# Minibinder substitutions against a TetR family regulator

A tyrosine stands out on this site, at the end of a helix just before a phenylalanine and a proline. It belongs to the target, a bacterial TetR family transcriptional regulator. All structures and outcomes here are computed, not measured.

Target sequence: MTGRAARRPALKPRKNPEQSRSAETVRMILEGAARVLEEQGLAGYTTNAVAERAGVSVGSVYQYFPGKEALTAALVARETGLLIAAVQEAAEAATPELGLRRIVQAAVAHQMSRPRLALLLDREENRLQLDDNLDAVTRAISSAFLALLGHLEPRPPVEAETAAGDLFALVRGIVDAAGERGERASDALEPRVLRAVFGYLGLPAAMP

Starting minibinder: MKRLKRFIKKFAKALKKSRKDGSGAQLVNAFFMAQQILSPEEWEQIKKAFSDDDLFQALLKNPGDVYEAFVRAAAKQ

Here is the predicted structure of the unmutated complex.
């Protein structure tokens, strides 16, 4: 599977029809799971409900995911991967200030696009003891901050690796708290996060 | 590198837990996270690190069918 970064022979085709149907079925099942969680919470979250919502048989769900814990673990990985990809892209911004702003925008958008899903998956990640998953995420995102801080002028008074970790904690803490309060407006949340990040770094006040 | 070593530990822990209690959650999470985070070169090194693990090899053939592959592999032990 090329999405798994499987090694390709010199003339590897992209996907055969059966691999494309399997990948689409997995996407449908994961999206069905996300929608069941959002619509019915943990109480309604069953493999039968997911199959119905995804438009597939229960057997198809079990073919890929032997139980709802496996399905939830895959969904956590999907949502985490989307956030990491967006943050890594932001770290390639033309200036460090723009990159910092784009990381904040990505984190806020990730939370605010599907706030109930984000909350429930955060709780399930803890329940399923996916602690190594969180550590890997923290390091990937902190590396993005660290890369941007290396080009920042004036340099912050805090050692860069410490500052990168602190910025991750700041952003996560504010965004998670907003999610717990049921906030749904990105345009209200983003400026608050930006003020915290830029204030921590001693940079000019955040945008309006 | 540190990222690769952490994923080796993650897969080792997940495989051990799957054999102990039949749970596939951490193993499925490890597979999907590796696909999204590791480079192709790092993923090849994961595959080499577990080349002799029958459960891991069975799961490579069908990573979405973690529980069935684990049950089949565990029954041979």
């Amino acid at each position: 599977m090329t999405g798994r970064a499987a090694r390709r022979p010199a003339l590897k085709p992209r996907k055969n029809p059966e691999q494309s149907r399997s990948a689409e079925t997995v996407r449908m099942i994961l999206e069905g799971a996300a929608r069941v969680l959002e619509e019915q919470g943990l109480a309604g979250y069953t493999t039968n409900a997911v199959a119905e919502r995804a438009g597939v048989s229960v057997g198809s769900v079990y073919q890929y995911f032997p139980g709802k814990e496996a399905l939830t673990a895959a969904l956590v990985a999907r949502e985490t991967g989307l956030l990491i990809a967006a943050v890594q892209e932001a770290a390639e911004a033309a200036t460090p200030e723009l990159g910092l702003r784009r990381i904040v925008q990505a984190a806020v958008a990730h939370q605010m696009s599907r706030p109930r899903l984000a909350l429930l998956l955060d709780r399930e990640e803890n329940r399923l003891q996916l602690d190594d998953n969180l550590d890997a995420v923290t390091r990937a995102i902190s590396s993005a901050f660290l890369a941007l801080l290396g080009h920042l002028e004036p340099r912050p008074p805090v050692e860069a690796e410490t500052a990168a970790g602190d910025l991750f904690a700041l952003v996560r803490g504010i965004v998670d708290a907003a999610g717990e309060r049921g906030e749904r407006a990105s345009d209200a949340l983003e400026p608050r996060v930006l003020r915290a990040v830029f204030g921590y770094l001693g940079l000019p006040a955040a945008m309006p | 590198m540190k990222r690769l070593k952490r994923f080796i530990k993650k897969f080792a822990k997940a495989l051990k837990k799957s054999r102990k209690d039949g749970s596939g959650a951490q193993l499925v999470n490890a597979f999907f996270m590796a696909q999204q985070i590791l480079s192709p070169e790092e993923w090849e090194q994961i595959k080499k690190a577990f080349s002799d693990d029958d459960l891991f090899q069975a799961l490579l053939k069908n990573p979405g069918d973690v529980y069935e592959a684990f049950v089949r592999a565990a029954a041979k032990q």

The 77-residue binder lays its second helix along the target's Ala70, Ala73, Ala74 and Ala77. Each design makes substitutions in the parent sequence, the best binder up to that point.

## 1. Q26E, F31W and Q35Y

Binder Gln26 hydrogen bonds to the target backbone at Leu128 and Gln129 and rests on Leu130. The binder's Phe31 has no stable contact, and its Gln35 only grazes target Met1 and Gly3. Relative to the parent sequence, these substitutions weaken the predicted association. No reliable pose emerges. Glutamate lacks glutamine's side-chain hydrogen bond donor, which may matter, but the added aromatic bulk could also be responsible.

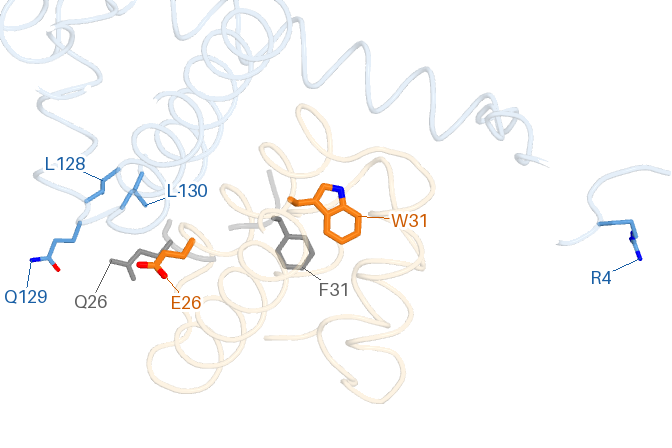
Q26E and F31W near target Arg4, Leu128, Gln129 and Leu130, with old side chains gray, new ones orange and target residues blue. In every panel, a dashed line is a polar contact in that particular model; the discussion ignores those that don't recur across predictions.

## 2. N29G, M33T and N62S

Binder Asn29 hydrogen bonds to the backbone of target Ala73 and touches Leu130. Binder Met33 lies on target Ala77 and Thr80, while binder Asn62 brushes target Gln63. The predicted consequence is weaker binding, with an uncertain placement. Glycine and threonine offer less contact surface and are poorer helix formers, so either could undermine helix 2.

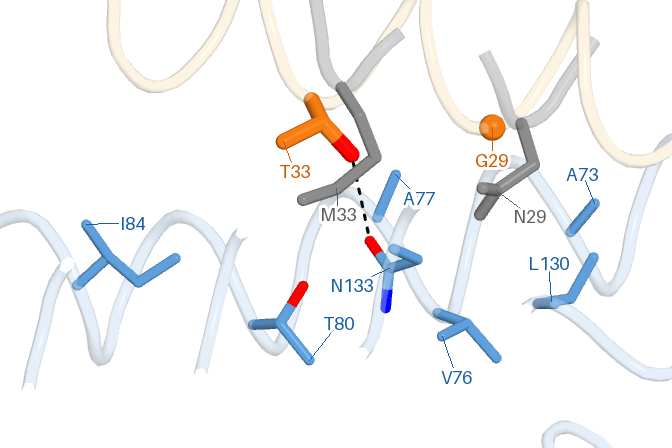
N29G and M33T beside target Ala73, Ala77, Thr80 and Leu130.

## 3. R6E

Binder Arg6, in helix 1, lies against target Arg139 despite their like charges. Incorporating R6E is expected to leave affinity about the same. Glu6 forms a salt bridge with Arg139 and the pose shifts: binder Arg3 and Ile37 reach target Gln88 and Gly81, respectively, while binder Val28 leaves target Ala70. These changes may offset each other, and the substitution is not kept.

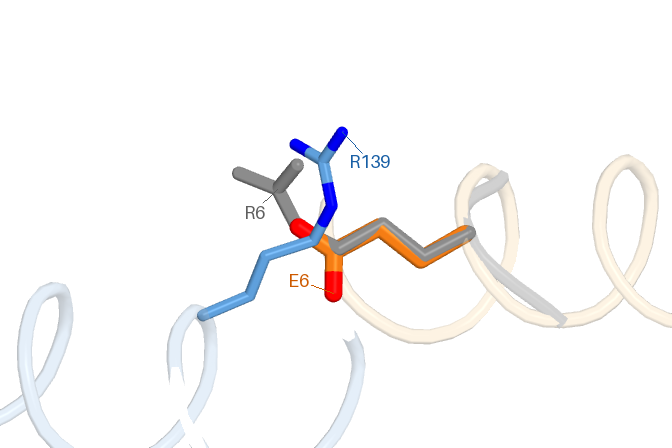
R6E beside target Arg139, with the old binder laid onto the new pose.

## 4. Q36A

Binder Gln36 hydrogen bonds to the backbone of target Ala77 and covers Gly81. Looking at Q36A, the predicted binding verdict is unfavorable, and the model cannot place the binder with confidence. Alanine suits a helix, so the likely cost is the lost reach and hydrogen bond.

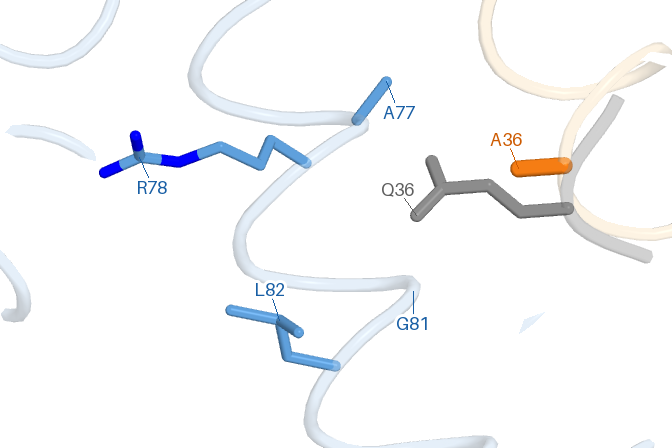
Q36A near target Ala77, Arg78 and Gly81, with the variant laid onto the earlier pose.

## 5. N29M, E44D and N62T

Binder Asn29 contacts target Ala73 and Leu130, binder Glu44 has no lasting partner, and binder Asn62 skims target Gln63. Compared with the parent sequence, the modelled association is weaker and the pose unresolved. Methionine, like glycine earlier, cannot reproduce asparagine's side-chain hydrogen bond. That is a plausible shared cause, though neither substitution is tested alone.

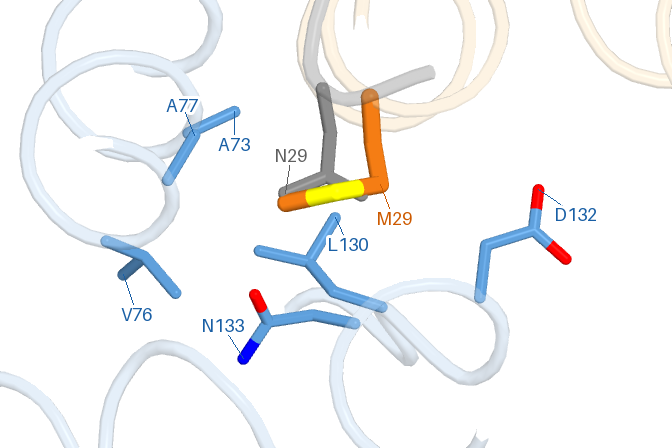
N29M among target Ala73, Val76, Leu130 and Asn133.

## 6. Q26F, N62S and G64V

These substitutions replace binder Gln26, beside target Leu128 to Leu130, and binder Asn62, near target Gln63. They also enlarge binder Gly64, which lightly touches the target from Gln63 to Pro66. The computed consequence is weakened binding, without a dependable pose. Phenylalanine cannot hydrogen bond to the target backbone, and valine may crowd a spot where glycine fits.

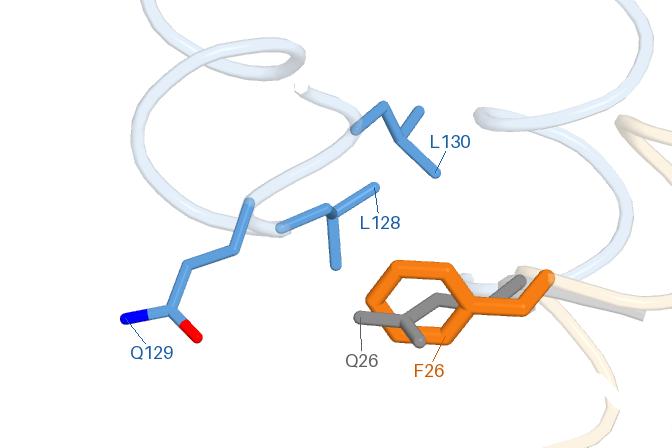
Q26F beside target Leu128, Gln129 and Leu130.

## 7. F32Y, M33Q and E44D

Binder Phe32 nestles against target Val26, Phe65 and Ala74. Binder Met33 covers target Ala77 and Thr80, and binder Glu44 makes no regular contact. Incorporating these substitutions is predicted to reduce affinity, and no convincing complex forms. Both interface changes put polar groups on largely nonpolar surface, where they may give up water without finding a partner.

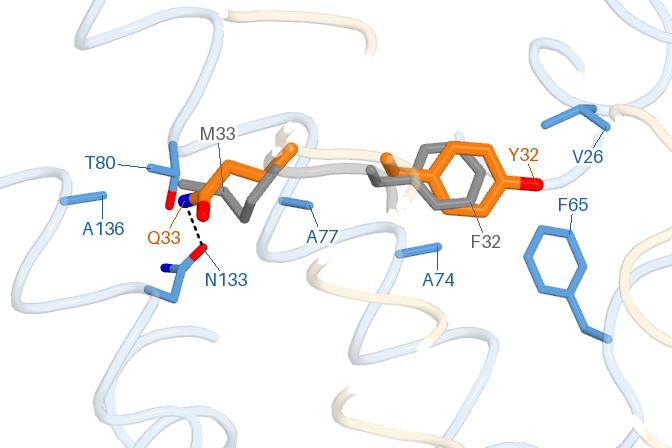
F32Y and M33Q near target Val26, Phe65, Ala74, Ala77 and Thr80.

## 8. R6V and Q26F

Binder Arg6 meets target Arg139, and binder Gln26 bonds to the target backbone at Leu128 and Gln129. For this pair, the predicted binding verdict is unfavorable, with the pose in doubt. Q26F is the stronger suspect, since it recurs from design 6 and position 6 tolerates glutamate, but valine's effect remains unknown.

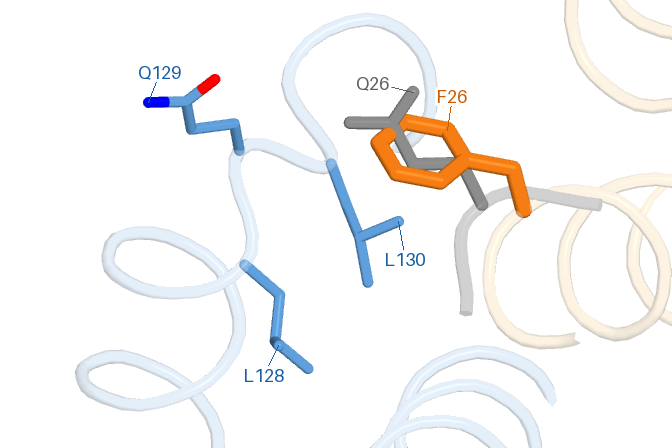
Q26F next to target Leu128, Gln129 and Leu130.

## 9. M33L

Binder Met33 sits on target Ala77 and Thr80. Relative to the parent sequence, M33L strengthens the predicted association and is carried forward. Leu33 keeps the same partners, while the pose shifts and binder Gln26 slips off target Leu130. The contacts do not explain the gain, but leucine may supply similar nonpolar packing with less flexibility to lose.

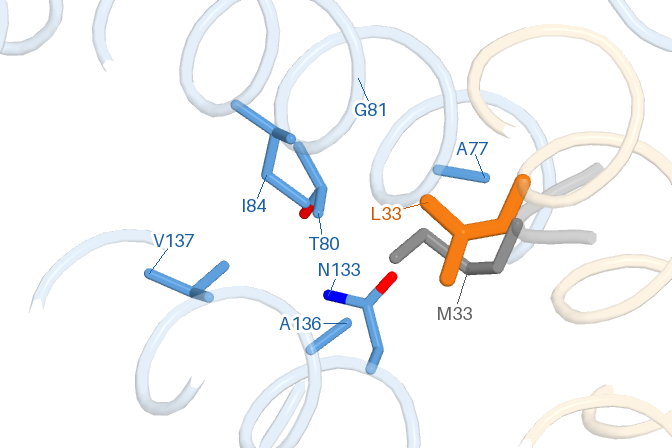
M33L among target Ala77, Thr80, Asn133 and Ala136.

## 10. K10Q and R72E

Binder Lys10 leans on target Asp132, while binder Arg72, in helix 5, has no consistent target contact. The predicted consequence is much stronger binding, and both substitutions stay. Gln10 still touches Asp132, Glu72 finds no partner, and binder Gln26 regains target Leu130. So little local change hardly explains the large gain. Reducing the binder's positive charge may help near the target's arginines, although R6E alone brought no benefit.

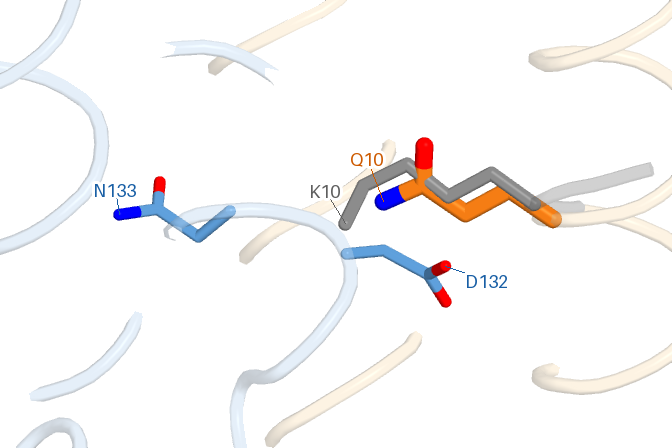
K10Q beside target Asp132 and Asn133.

## 11. R3Q, A30Y and A73E

The binder's Arg3, Ala30 and Ala73 lie in helices 1, 2 and 5, and none holds a contact with the target. Incorporating these substitutions is expected to reduce affinity sharply. The model settles on no clear pose. Replacing small alanines with larger side chains could disturb the binder's fold or its approach to the target.

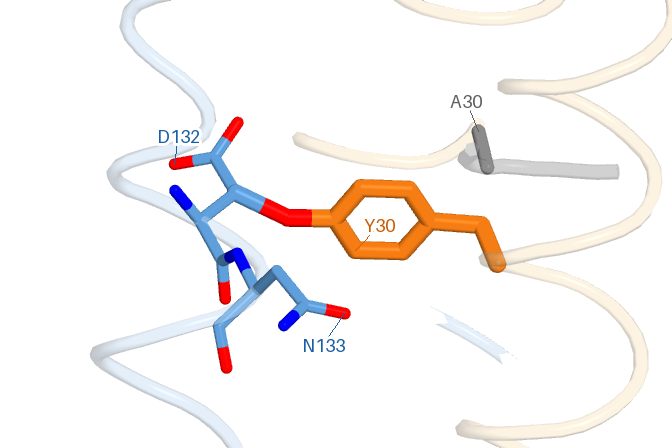
A30Y near target Asp132 and Asn133.

## 12. A30Y

Binder Ala30, next to the interface residue Asn29 but without a partner of its own, now changes alone. The predicted binding verdict is strongly unfavorable. Tyr30 reaches target Asp132 and the pose shifts, costing that aspartate its contact with binder Gln10 and its salt bridge with binder Lys13. Binder Phe32 also leaves target Val26. The ring appears to pry the binder out of position, which could suffice to explain design 11.

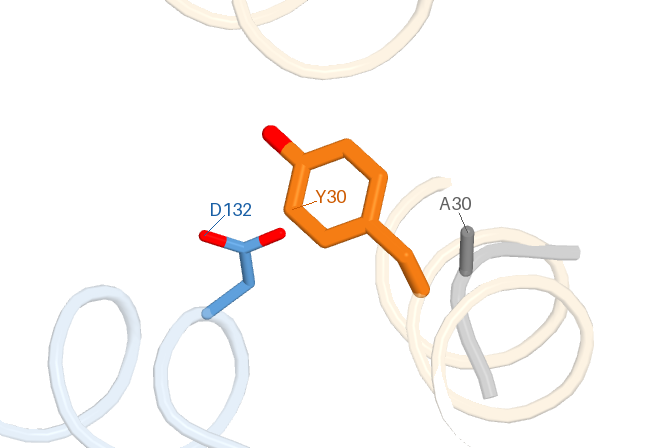
A30Y against target Asp132.

## 13. A25I and A74V

Binder Ala25 lightly touches target Glu69, Ala73 and Leu130, while the binder's Ala74 has no stable contact. Against the parent sequence, the pair weakens the modelled association. Ile25 presses on target Glu69 and Leu128, and Val74 gains nothing. Along helix 2, Gln26 loses target Leu130, Asn29 loses its packing on target Ala73, and Gln36 loses its hydrogen bond to target Ala77. Isoleucine may be propping the helix away.

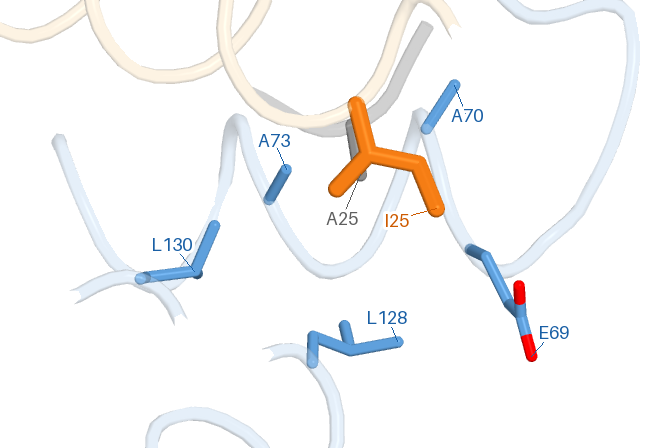
A25I among target Glu69, Ala73, Leu128 and Leu130.

## 14. Q10E, Q26L and Y67F

Binder Gln10 touches target Asp132, binder Gln26 bonds to the backbone of target Leu128 and rests on Leu130, and binder Tyr67 lies on target Pro66. The computed consequence is far weaker binding, with no trustworthy pose. Glu10 could repel Asp132, Leu26 has no side-chain donor, and Phe67 lacks a hydroxyl. Their effects cannot be separated.

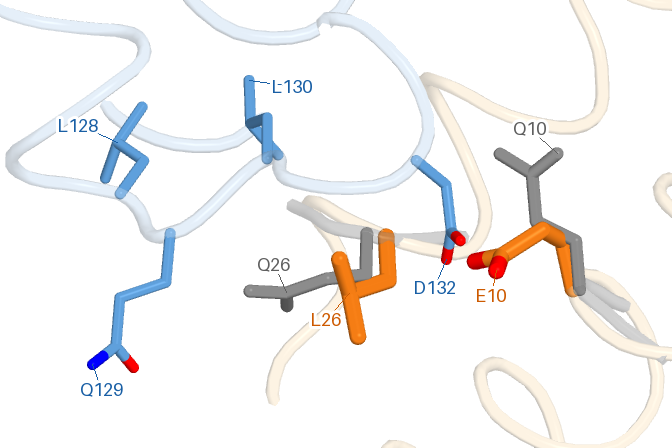
Q26L and Q10E near target Leu128, Leu130 and Asp132, with the variant laid onto the earlier pose.

## 15. Q26K, V28Y and A74V

Binder Gln26 contacts target Leu128 and Leu130, binder Val28 covers target Ala70 and Ala74, and the binder's own Ala74 has no partner. Incorporating these substitutions is predicted to boost affinity, and all three are kept. In a shifted pose, Tyr28 hydrogen bonds to the backbone of target Tyr64 and spreads over Phe65, Pro66 and Ala70. Lys26 trades the old contacts for target Gln129, and binder Ala25 settles on target Leu128. Tyrosine's combination of ring and hydroxyl is a plausible source of the gain. Val74 again makes no contact, and its presence here points toward A25I as the problem in design 13.

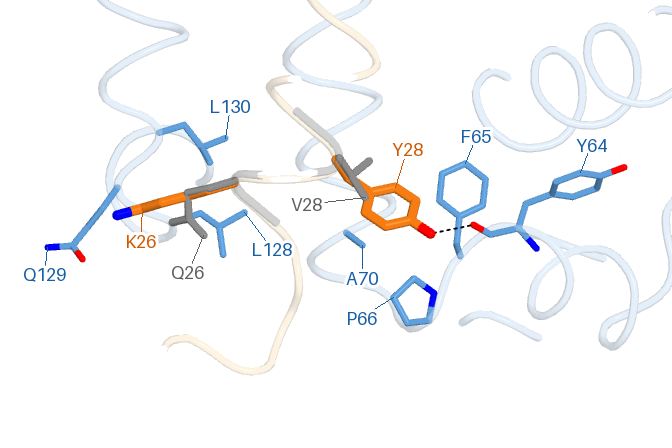
V28Y and Q26K with target Tyr64, Phe65, Pro66, Ala70 and Gln129.

## 16. G24W, F56Y and Q57I

Binder Gly24, in a loop, grazes target Ala70. In binder helix 4, Phe56 contacts target Ser22, Ala23, Val26 and Tyr64, and Gln57 also meets Tyr64. The predicted binding verdict is favorable, and this becomes the parent sequence. Trp24 lies on target Pro66, Tyr56 keeps phenylalanine's partners, and Ile57 covers target Gln63 as well as Tyr64. Broader nonpolar packing probably helps, though no single substitution can be credited.

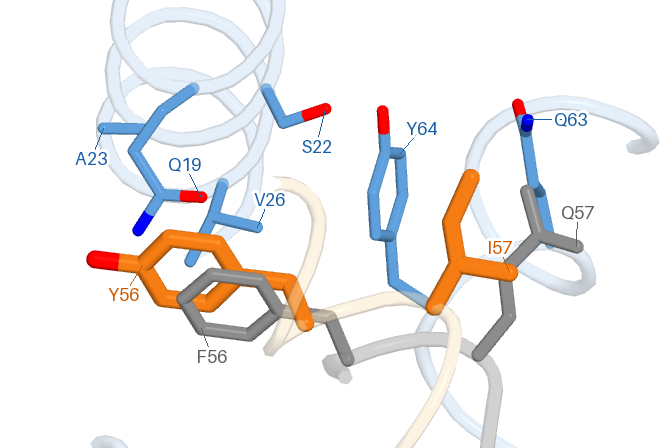
F56Y and Q57I near target Ser22, Ala23, Val26, Gln63 and Tyr64.

## 17. R3Q

Binder Arg3 has no persistent target contact. Relative to the parent sequence, R3Q leaves the predicted association essentially unchanged and is not kept. Gln3 likewise finds no partner, and a new backbone hydrogen bond from binder Asp53 to target Gln19 brings no evident benefit.

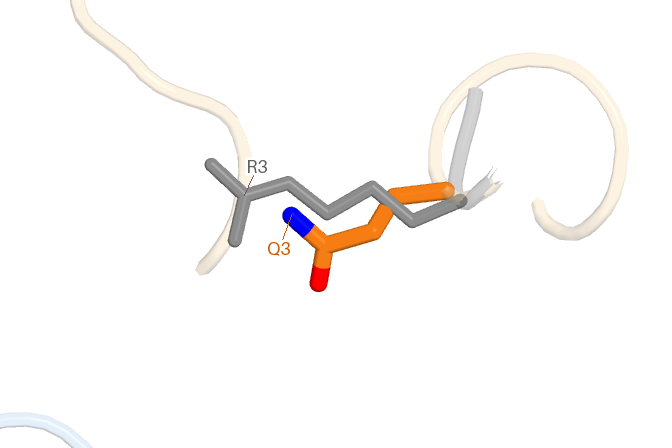
R3Q, with no target residue close enough to be drawn.

## What the predictions favor

Design 16 is the best overall, with a confidently modelled interface and far stronger predicted binding than the start. It carries K10Q, G24W, Q26K, V28Y, M33L, F56Y, Q57I, R72E and A74V.

Final sequence: MKRLKRFIKQFAKALKKSRKDGSWAKLYNAFFLAQQILSPEEWEQIKKAFSDDDLYIALLKNPGDVYEAFVEAVAKQ

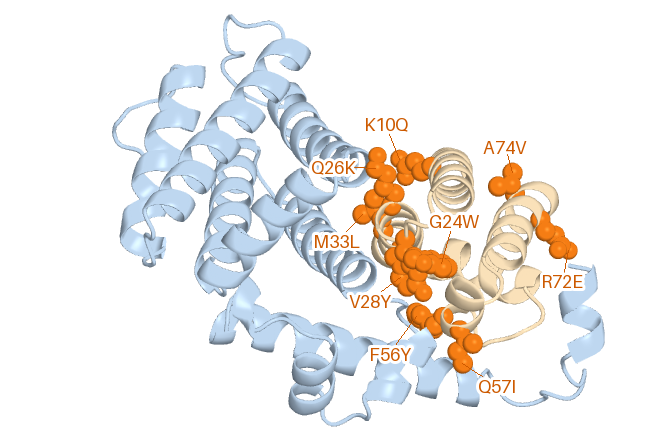
The final complex, with the target pale blue, the binder pale orange and side chains that differ from the start as orange spheres.

The predictions favor aromatic and nonpolar cover for target Tyr64, Phe65 and Pro66, supplied by binder Trp24, Tyr28, Tyr56, Ile57 and Leu60. Along helix 2, they favor phenylalanine at 32 against target Val26, Leu30, Phe65 and Ala74, and leucine at 33 over target Ala77 and Thr80.

Polar side chains belong between and beside these contacts. Binder Asn29 bonds to target Asn133 and the backbone of Ala73, and binder Gln36 reaches target Arg78 and Gly81. Position 26 fares best with a long hydrogen bond donor, glutamine or lysine, and neutral glutamine at 10 is compatible with target Asp132.

The clearest things to avoid are a bulky ring at binder position 30 and trimming position 36 to alanine. Evidence from combined substitutions also argues against enlarging Ala25, adding polar groups at 32 or 33, and placing acidic or hydrophobic side chains at 26.